# Antibody side chains at the surface of a cupin protein

The target was a cupin domain-containing protein from Acetobacteraceae.

Target sequence: MAKAPPYLVKLVEPVMIGADVSVRRFILAPGDAIPWHRHSTIDDLCVLLSGALCVQTRGPEGEHLLRPGDTHHTTAGTPHRLSNISGEDCSFLLIQGVGTRDFVKLEVTA

Starting antibody Fv: VH: QVQLQESGPGLVKPSQTLSLTCSFSGFPLNDEYLSLGWIRQPSGKGLEWLAYIDAYDNKYYNPSLKSRLTISKDTSKNQVSLKITSVTAADTAVYFCARSFNGVLDYWGQGTLVTVSS VL: DIQMTQSTSSLSASVGDRVTITCRASQRIDGALAWYQQKPGKAVKLLIYYASRLQSGVPSRFSGSGSGTDYTLTISSLQQEDFATYFCQQYDWYPRTFGQGTKLEIK

Modelled complex:
């Protein structure tokens, strides 16, 4: 028996899935978060469309607050967590590119 | 439109291998939030989760049946398959294909009845 | 394994009634709880996820609540089409497990 909690996301919608790059639209409800994780070989580019989003990173540690139109680039191997810091839904694009896509879940510390 | 359709043998003899196929359409199986899997329901009984497979070919089996189950996918055909070896009358059930989004089964097939005749 | 218990296997009610169906987990599942509707000859339908979030296209008379080990599905004003079997499912732990179902019958 193994703990396997869901990701706290309201919507994940593919926008464009190409051979080398993918674009997905996410909606996080208030209090939702994509848990701490890393990607082994691909980068993330987050583009906030509405609401307010926090991107936390480790190695180096950071907290990046995004408003609509802001972007955040997380390089391959960098642990990160995305959380809705607004009282309403937030919507963003996640653009992931070049390389084999994975999702290495990390131990929860929050 | 998300669609899932089960295909199975209808009737299987005891000790044989039961093979099921789920054909899916309306979505790509291409991210960590989605998986496809199998649930069964014996007549007049509850639902039992059997197995999931995700886009990265990670496979998750019900431990009570794990030694008899094999799940696989063929992405080029939009198909997921399940095999159950050494079947008995206890394996008689309606078998559902379902899509898991973030752990939740948001779309189910109509189910296919498989009878193991002893 | 996490046992999911629906203490009532069958419930009789009339159109317009408020109906509550309960589900208990044998240990904490931190809100990772879904409710499904099953009718004979129909595909199973997701109603509620993450204990209280309404699935798109599901009527607002359906609601869910609960935390920890105790969860409920409520139908605020029962309609003719709501007579079905309802079951819960936890998805906080592997193996994923279901309640045995509550059949809602017309009185």
């Amino acid at each position: 028996m193994a703990k396997a909690p869901p990701y706290l996301v309201k919507l994940v919608e593919p926008v464009m899935i190409g051979a080398d790059v993918s674009v997905r639209r996410f909606i996080l409800a208030p209090g939702d978060a994509i848990p701490w994780h890393r990607h082994s070989t691909i980068d993330d580019l987050c583009v906030l469309l509405s609401g307010a989003l926090c991107v936390q990173t480790r190695g180096p540690e950071g907290e990046h607050l995004l408003r609509p139109g802001d972007t955040h680039h997380t390089t391959a191997g960098t642990p990160h967590r995305l959380s809705n810091i607004s009282g309403e839904d937030c919507s963003f694009l996640l653009i992931q590119g070049v390389g084999t896509r994975d999702f290495v879940k990390l131990e929860v510390t929050a | 439109q998300v669609q899932l359709q089960e295909s199975g043998p209808g009737l299987v003899k005891p000790s044989q291998t039961l093979s099921l196929t789920c054909s899916f359409s309306g979505f790509p199986l291409n991210d960590e939030y989605l998986s496809l899997g199998w649930i069964r329901q014996p007549s007049g009984k509850g639902l039992e989760w059997l197995a999931y497979i995700d886009a990265y070919d990670n496979k998750y089996y019900n431990p009570s049946l794990k030694s008899r189950l094999t799940i696989s996918k063929d992405t080029s055909k939009n198909q997921v398959s399940l095999k159950i070896t050494s079947v008995t009358a206890a394996d008689t059930a309606v078998y559902f294909c379902a899509r898991s989004f973030n752990g939740v089964l948001d779309y189910w097939g109509q189910g296919t009845l498989v009878t193991v005749s002893s | 394994d996490i046992q999911m218990t629906q203490s009532t296997s069958s419930l009789s009610a009339s159109v317009g009634d408020r109906v509550t169906i309960t589900c208990r987990a044998s240990q904490r599942i931190d809100g990772a709880l879904a409710w499904y509707q099953q009718k004979p000859g129909k595909a199973v339908k997701l109603l509620i996820y993450y204990a209280s979030r309404l699935q798109s296209g599901v009527p607002s008379r359906f609601s869910g609540s609960g935390s920890g080990t105790d969860y409920t599905l409520t139908i605020s004003s029962l309609q003719q089409e709501d007579f079905a079997t309802y079951f819960c499912q936890q998805y906080d732990w592997y193996p994923r497990t279901f309640g045995q179902g509550t059949k809602l019958e017309i009185k």

Every structure and change in binding described here was predicted by computation, not measured.

## CDR-L3 and the heavy-chain loops

The first design made the swap VL R96S in CDR-L3 (each chain is numbered sequentially), and predicted affinity decreased from that of the starting antibody. The arginine had donated a hydrogen bond to the backbone of target A4. Serine can form hydrogen bonds too, but it was probably too short to span the same gap. The variant could not be placed reliably on the target, and the starting antibody remained the current lead.

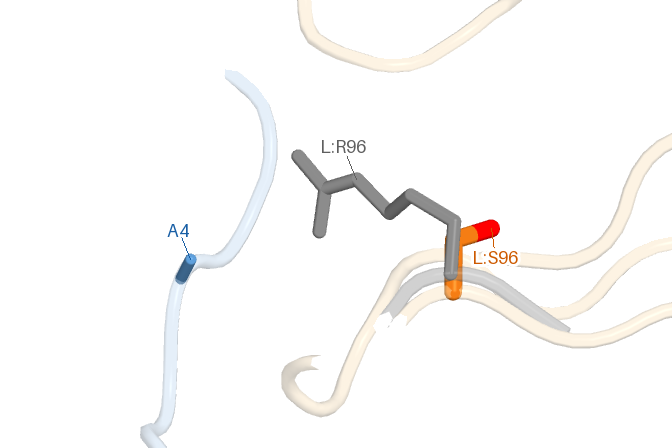
VL R96S laid onto the earlier pose near target A4, with the old side chain in gray, the new one in orange and the target in blue. Throughout, dashed lines are the polar contacts of just the one model drawn; the discussion ignores those that don't recur across predictions.

The second design combined VH Y33F in CDR-H1, VH N102F in CDR-H3 and VL Y94D in CDR-L3. Computed binding went down. In the current lead, VH Y33 nestled among target Y7, V9, V12 and F26, while VH N102 touched target Y7 and hydrogen-bonded to its backbone. VL Y94 lay against target A4 and shared a backbone hydrogen bond with target A2. The new contacts were uncertain, and this design alone could not show which swap was responsible.

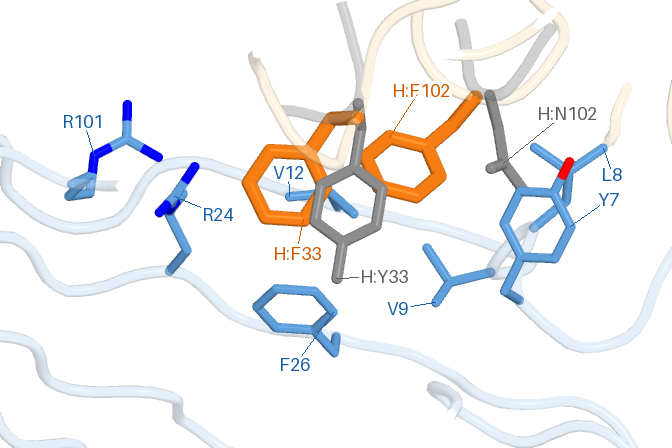
VH Y33F and VH N102F with target residues including Y7, V9, V12 and F26.

With VH E32D in CDR-H1, the modelled interaction got weaker. The glutamate had formed a salt bridge with target R101 and rested against target Y7 and F103. Aspartate keeps the charge but is one methylene shorter. No dependable structure emerged, though the result suggested that reach mattered here and that a negative charge alone was not enough.

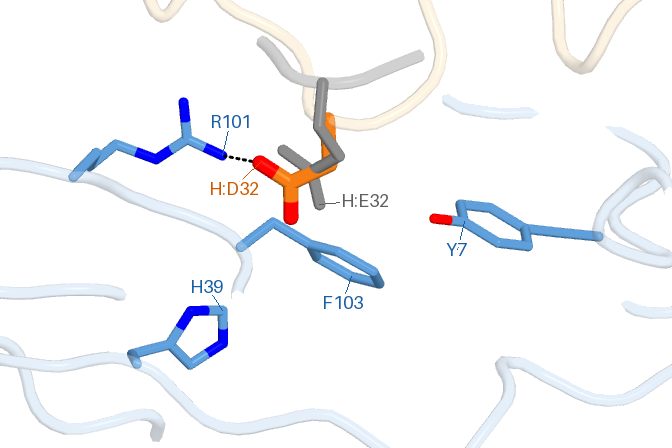
VH E32D with target Y7, H39, R101 and F103.

## CDR-H3 and the target's N-terminal segment

VH N102F was then tried alone, and predicted affinity decreased. A phenyl ring cannot replace the hydrogen bond that the asparagine amide made to the backbone of target Y7, and it needs more room. Its position was unresolved, but either effect could have contributed, both here and in the second design.

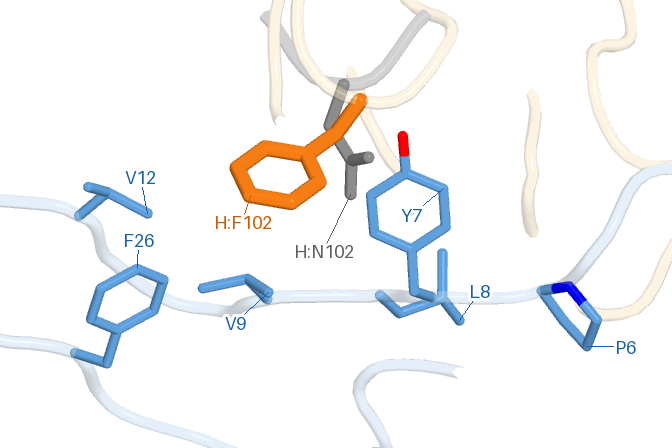
VH N102F with target P6 through V9, V12 and F26.

One position earlier, VH F101E made computed binding go down. The phenylalanine had leaned on target V12, a nonpolar strand residue. The variant's pose was uncertain, but a carboxylate in that spot would probably have shed water at a cost that valine could not repay.

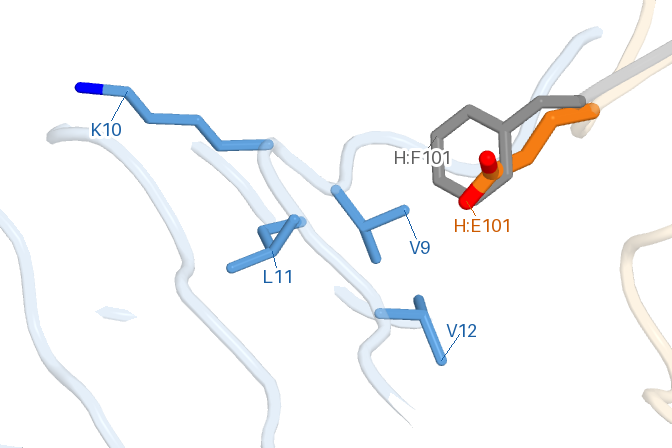
VH F101E laid onto the earlier pose beside target V9, K10, L11 and V12.

The design carrying VH N102R was expected to be a weaker binder than the current lead. Arginine has hydrogen-bond donors, so polarity alone apparently could not reproduce the asparagine's contact with the target Y7 backbone. Its length may have carried those donors past their partner, although there was no trustworthy pose to check this against.

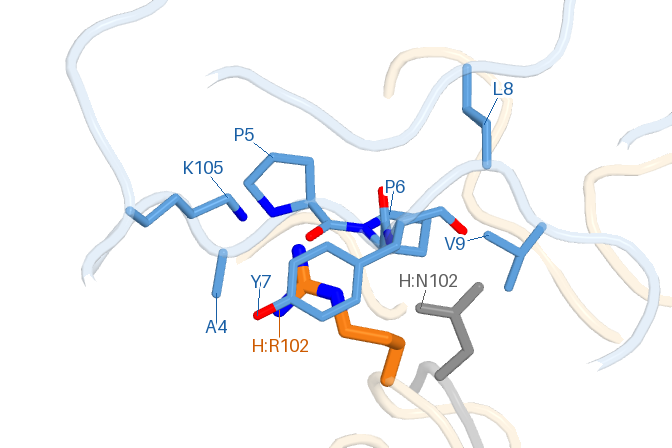
VH N102R laid onto the earlier pose, with target A4 through V9 and K105.

Next came VH N102L, for which the modelled interaction got weaker. Leucine is close to asparagine in size and branches at the same carbon, but it has no amide. Although its contacts could not be established, this comparison pointed toward the backbone hydrogen bond as something that shape alone could not replace.

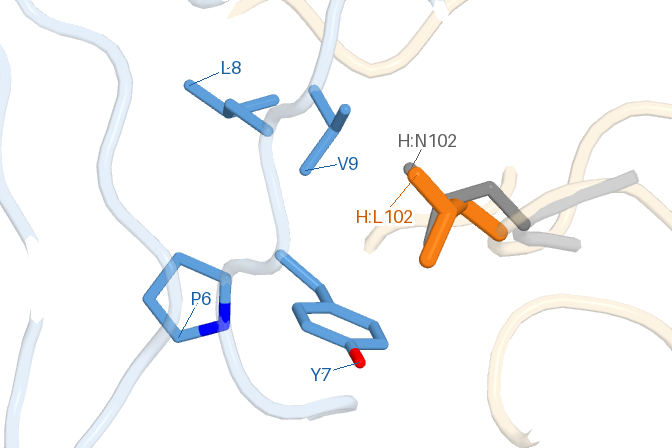
VH N102L with target P6, Y7, L8 and V9.

After the swap VH N102I, predicted affinity also decreased. Isoleucine is nonpolar and branches close to the main chain, and it too left the complex poorly defined. Together, the swaps at this position suggested that the target backbone was best met by a compact polar side chain. The current lead kept its asparagine.

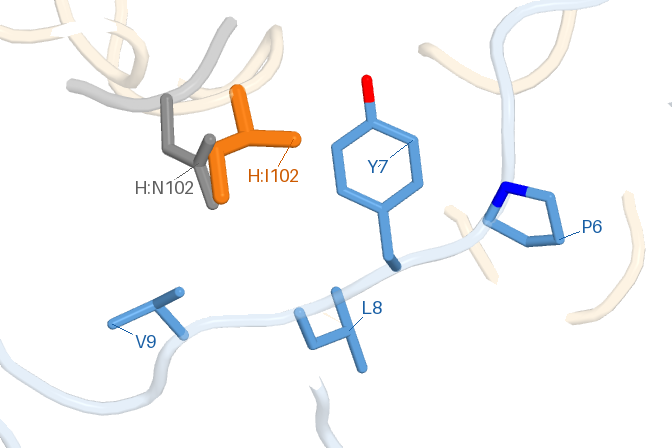
VH N102I beside the target stretch from P6 to V9.

## The interface tyrosines

In CDR-L2, VL Y50D sent computed binding down. The tyrosine had covered target P6 and L8, both nonpolar. A small, charged aspartate would be unlikely to cover that surface as a broad ring does, though the variant's own arrangement remained unclear.

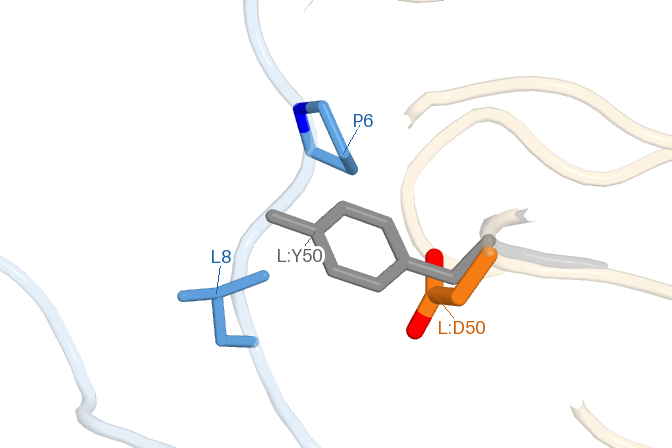
VL Y50D laid onto the earlier pose next to target P6 and L8.

VH Y33R gave a design that was expected to be a weaker binder. The tyrosine ring had occupied the largely hydrophobic patch formed by target Y7, V9, V12 and F26. The arginine could not be located with confidence, but exchanging a ring for a flexible, charged chain plausibly suited that patch poorly.

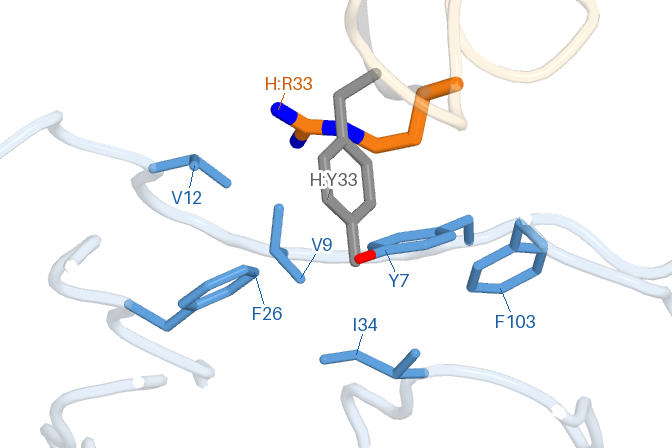
VH Y33R with target residues including Y7, V9, V12 and F26.

Another design joined VH F101D, VH N102L and VL Y94I, and its modelled interaction got weaker. The original side chains had met target V12, Y7 and A4, respectively, and what replaced those contacts was unknown. VH N102L had already been unfavorable alone, so little could be learned about its companions. The starting antibody was still the current lead.

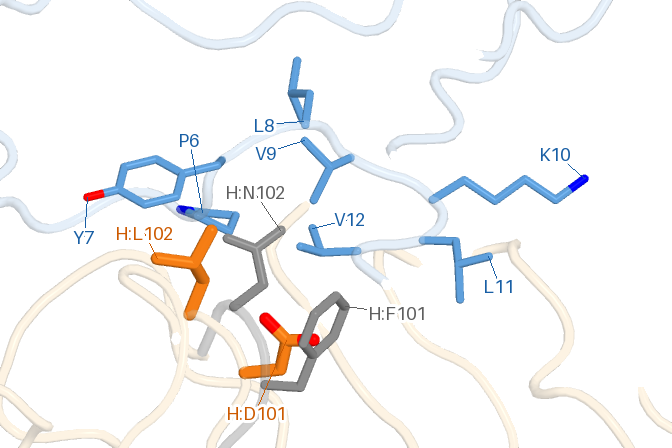
VH N102L and VH F101D laid onto the earlier pose along target P6 through V12.

## CDR-L1 and the surrounding loops

With VL A32L in CDR-L1, predicted affinity increased. The alanine had touched target P6, whereas the leucine lay against target K10 in a shifted pose. Lysine has a long hydrocarbon stem that can make a good partner for leucine.

The shift also reached the other chain. VH Y56 left target R101 to contact target F103 and hydrogen-bond to its backbone, VH Y60 met target P5, and the backbone of VH N30 lost its hydrogen bond to target R24. The gain may therefore have come from the whole rearrangement as much as from the leucine's own contact. This design became the current lead.

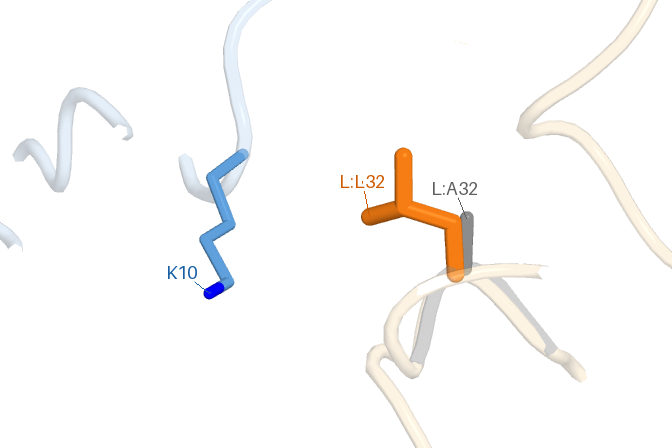
VL A32L beside target K10, with the old binder laid onto the new pose.

On that background, VH Y33R, VH Y60D in CDR-H2 and VL Y50T were made together. Computed binding went down sharply. In the current lead, VH Y33 contacted target V9, V12 and F26, VH Y60 contacted target P5, and VL Y50 now lay across target K10, L11 and I27. Removing these rings probably stripped away much of the nonpolar contact, but no reliable pose resulted and the loss could not be divided among them.

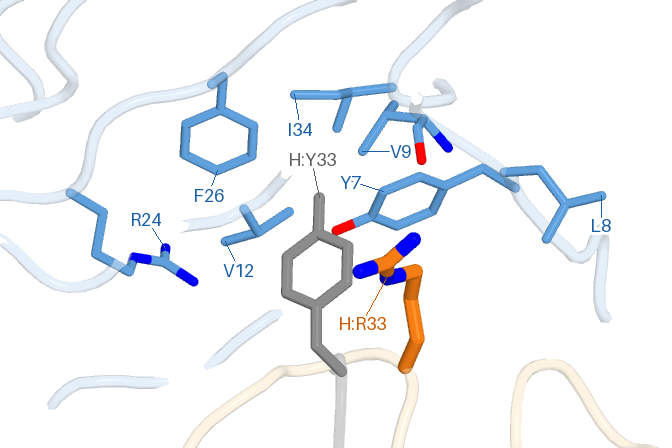
VH Y33R with target residues including V9, V12, R24 and F26.

The combination of VH E32M, VH F101N and VL W93M was expected to be a much weaker binder. Methionine could not keep the salt bridge from VH E32 to target R101. The other swaps removed the VH F101 ring from target V12, P14 and R24, and the CDR-L3 tryptophan from target M1, A2 and K3. Any of these losses could have mattered, and the variant's structure was too uncertain to separate them.

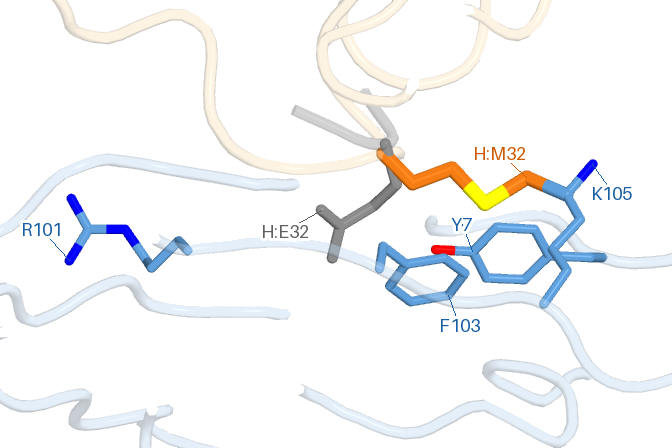
VH E32M with target Y7, R101, F103 and K105.

## CDR-H2 and the target's C-terminal loop

VH N58D in CDR-H2 made computed binding go up. Neither the asparagine nor the aspartate held a persistent contact with the target, although nearby VH Y56 gained one with target K105. The direct contacts thus did not explain the result. Longer-range attraction between the new negative charge and that lysine was one possibility. The swap joined VL A32L in the current lead.

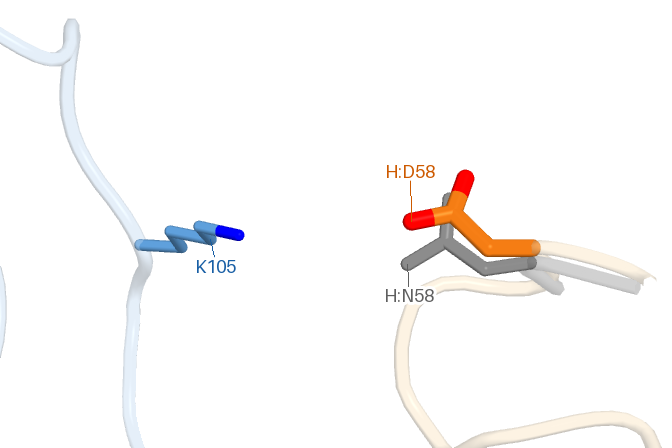
VH N58D with target K105.

The next design brought together VH Y33F, VH Y56F and VL D92S, and the modelled interaction got stronger. VH F33 kept the contacts with target V9, V12 and F26 and added target Y7, while VH F56 stayed against target F103 and K105. In CDR-L3, the serine gave up the aspartate's salt bridge to target K3 and found no lasting partner.

The rings apparently did their work without hydroxyl groups, which can be costly to bury. No swap was tested alone, however, and VH Y33F had also appeared in the unfavorable second design, so the credit belonged to the set. All three were carried into the current lead.

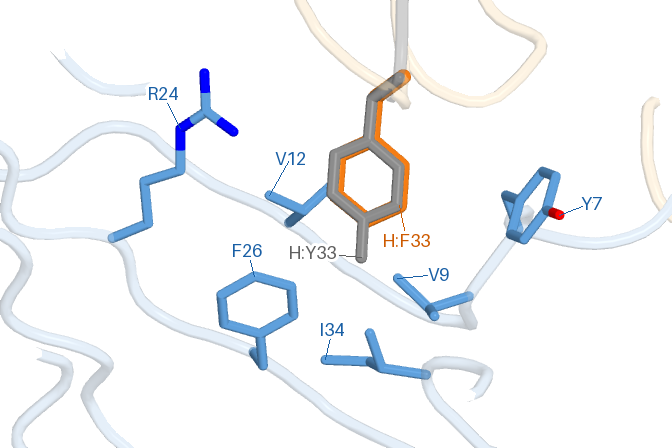
VH Y33F among target residues including Y7, V9, V12 and F26.

When VH F56Y, VH Y60D and VH N102F were combined, predicted affinity decreased steeply. The pose shifted, and each new side chain found partners. VH Y56 hydrogen-bonded to the backbone of target F103, VH D60 did so with target A2 and K3, and VH F102 spread along target V9 through V12.

Against this, the contacts of VH F56 with target K105 and of VH Y60 with target P5 disappeared, as did the hydrogen bond that VH N102 had by then formed with the target V9 backbone. Also lost were a salt bridge the current lead made between VH D58 and target K105, and the contacts of VL L32 and VL Y49 with target K10 and L11, respectively. The new contacts seemingly could not compensate, and the design was set aside.

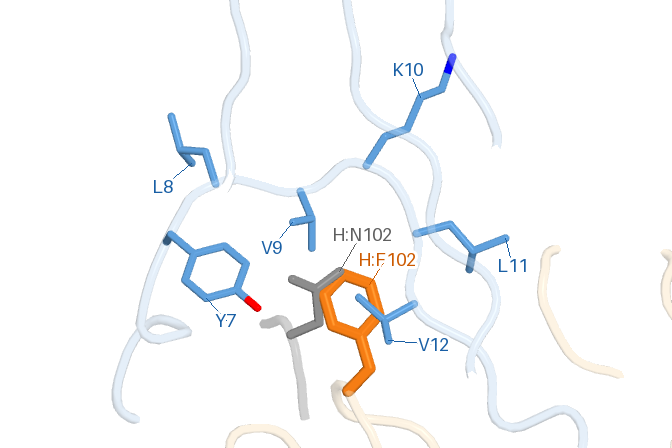
VH N102F along target Y7 through V12.

## The VL framework

The framework swap VL Y49R made the modelled interaction weaker than that of the current lead. The tyrosine had rested against target L11 and E13 and hydrogen-bonded to the latter. Arginine formed a salt bridge with target E13 but no longer covered target L11, and neighboring VL Y50 lost touch with target I27. The charge pair appeared to be worth less than the ring's mix of nonpolar and polar contact, so the tyrosine stayed.

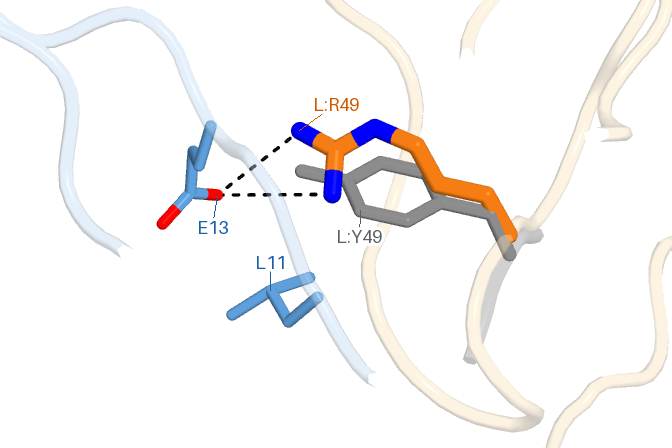
VL Y49R with target L11 and E13.

## The interface as a whole

The best design overall carried VH Y33F, VH Y56F, VH N58D, VL A32L and VL D92S. It was expected to be a much stronger binder than the starting antibody, although its interface was predicted with only moderate confidence.

Final sequence: VH: QVQLQESGPGLVKPSQTLSLTCSFSGFPLNDEFLSLGWIRQPSGKGLEWLAYIDAFDDKYYNPSLKSRLTISKDTSKNQVSLKITSVTAADTAVYFCARSFNGVLDYWGQGTLVTVSS VL: DIQMTQSTSSLSASVGDRVTITCRASQRIDGLLAWYQQKPGKAVKLLIYYASRLQSGVPSRFSGSGSGTDYTLTISSLQQEDFATYFCQQYSWYPRTFGQGTKLEIK

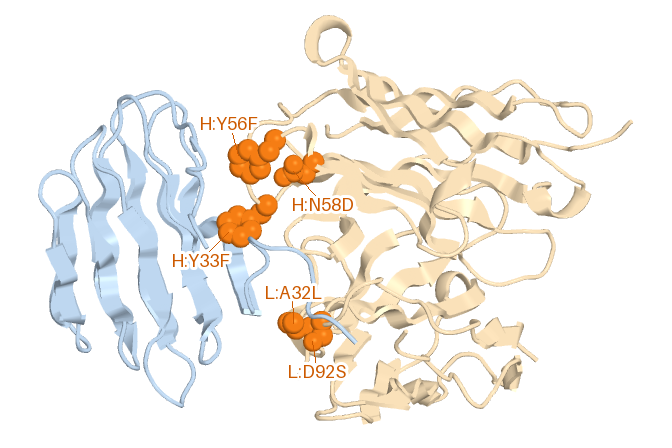
The whole final complex, with the target in pale blue, the binder in pale orange and the side chains that differ from the start as orange spheres.

The predictions favored a binder that covered the target's N-terminal loop and neighboring strands with rings and other nonpolar groups. These included an aromatic at VH 33 against target Y7, V9, V12 and F26, phenylalanine at VH 101 against target V12, and tyrosine at VH 60 against target P5. Leucine at VL 32 and tyrosines at VL 49 and 50 extended that cover over target K10, L11, E13 and I27.

On the target's basic side, the preferred model placed acids at VH 31, 32 and 58 opposite target R24, R101 and K105, with glutamate favored over aspartate at VH 32 and a ring at VH 56 against target F103 and K105. Asparagine at VH 102 supplied a compact partner for the target backbone, and no replacement tried there was preferred.

The predictions argued against exchanging contact rings for charged side chains, shortening VL R96 to serine, or accepting a new hydrogen bond or salt bridge without weighing the contacts it displaced.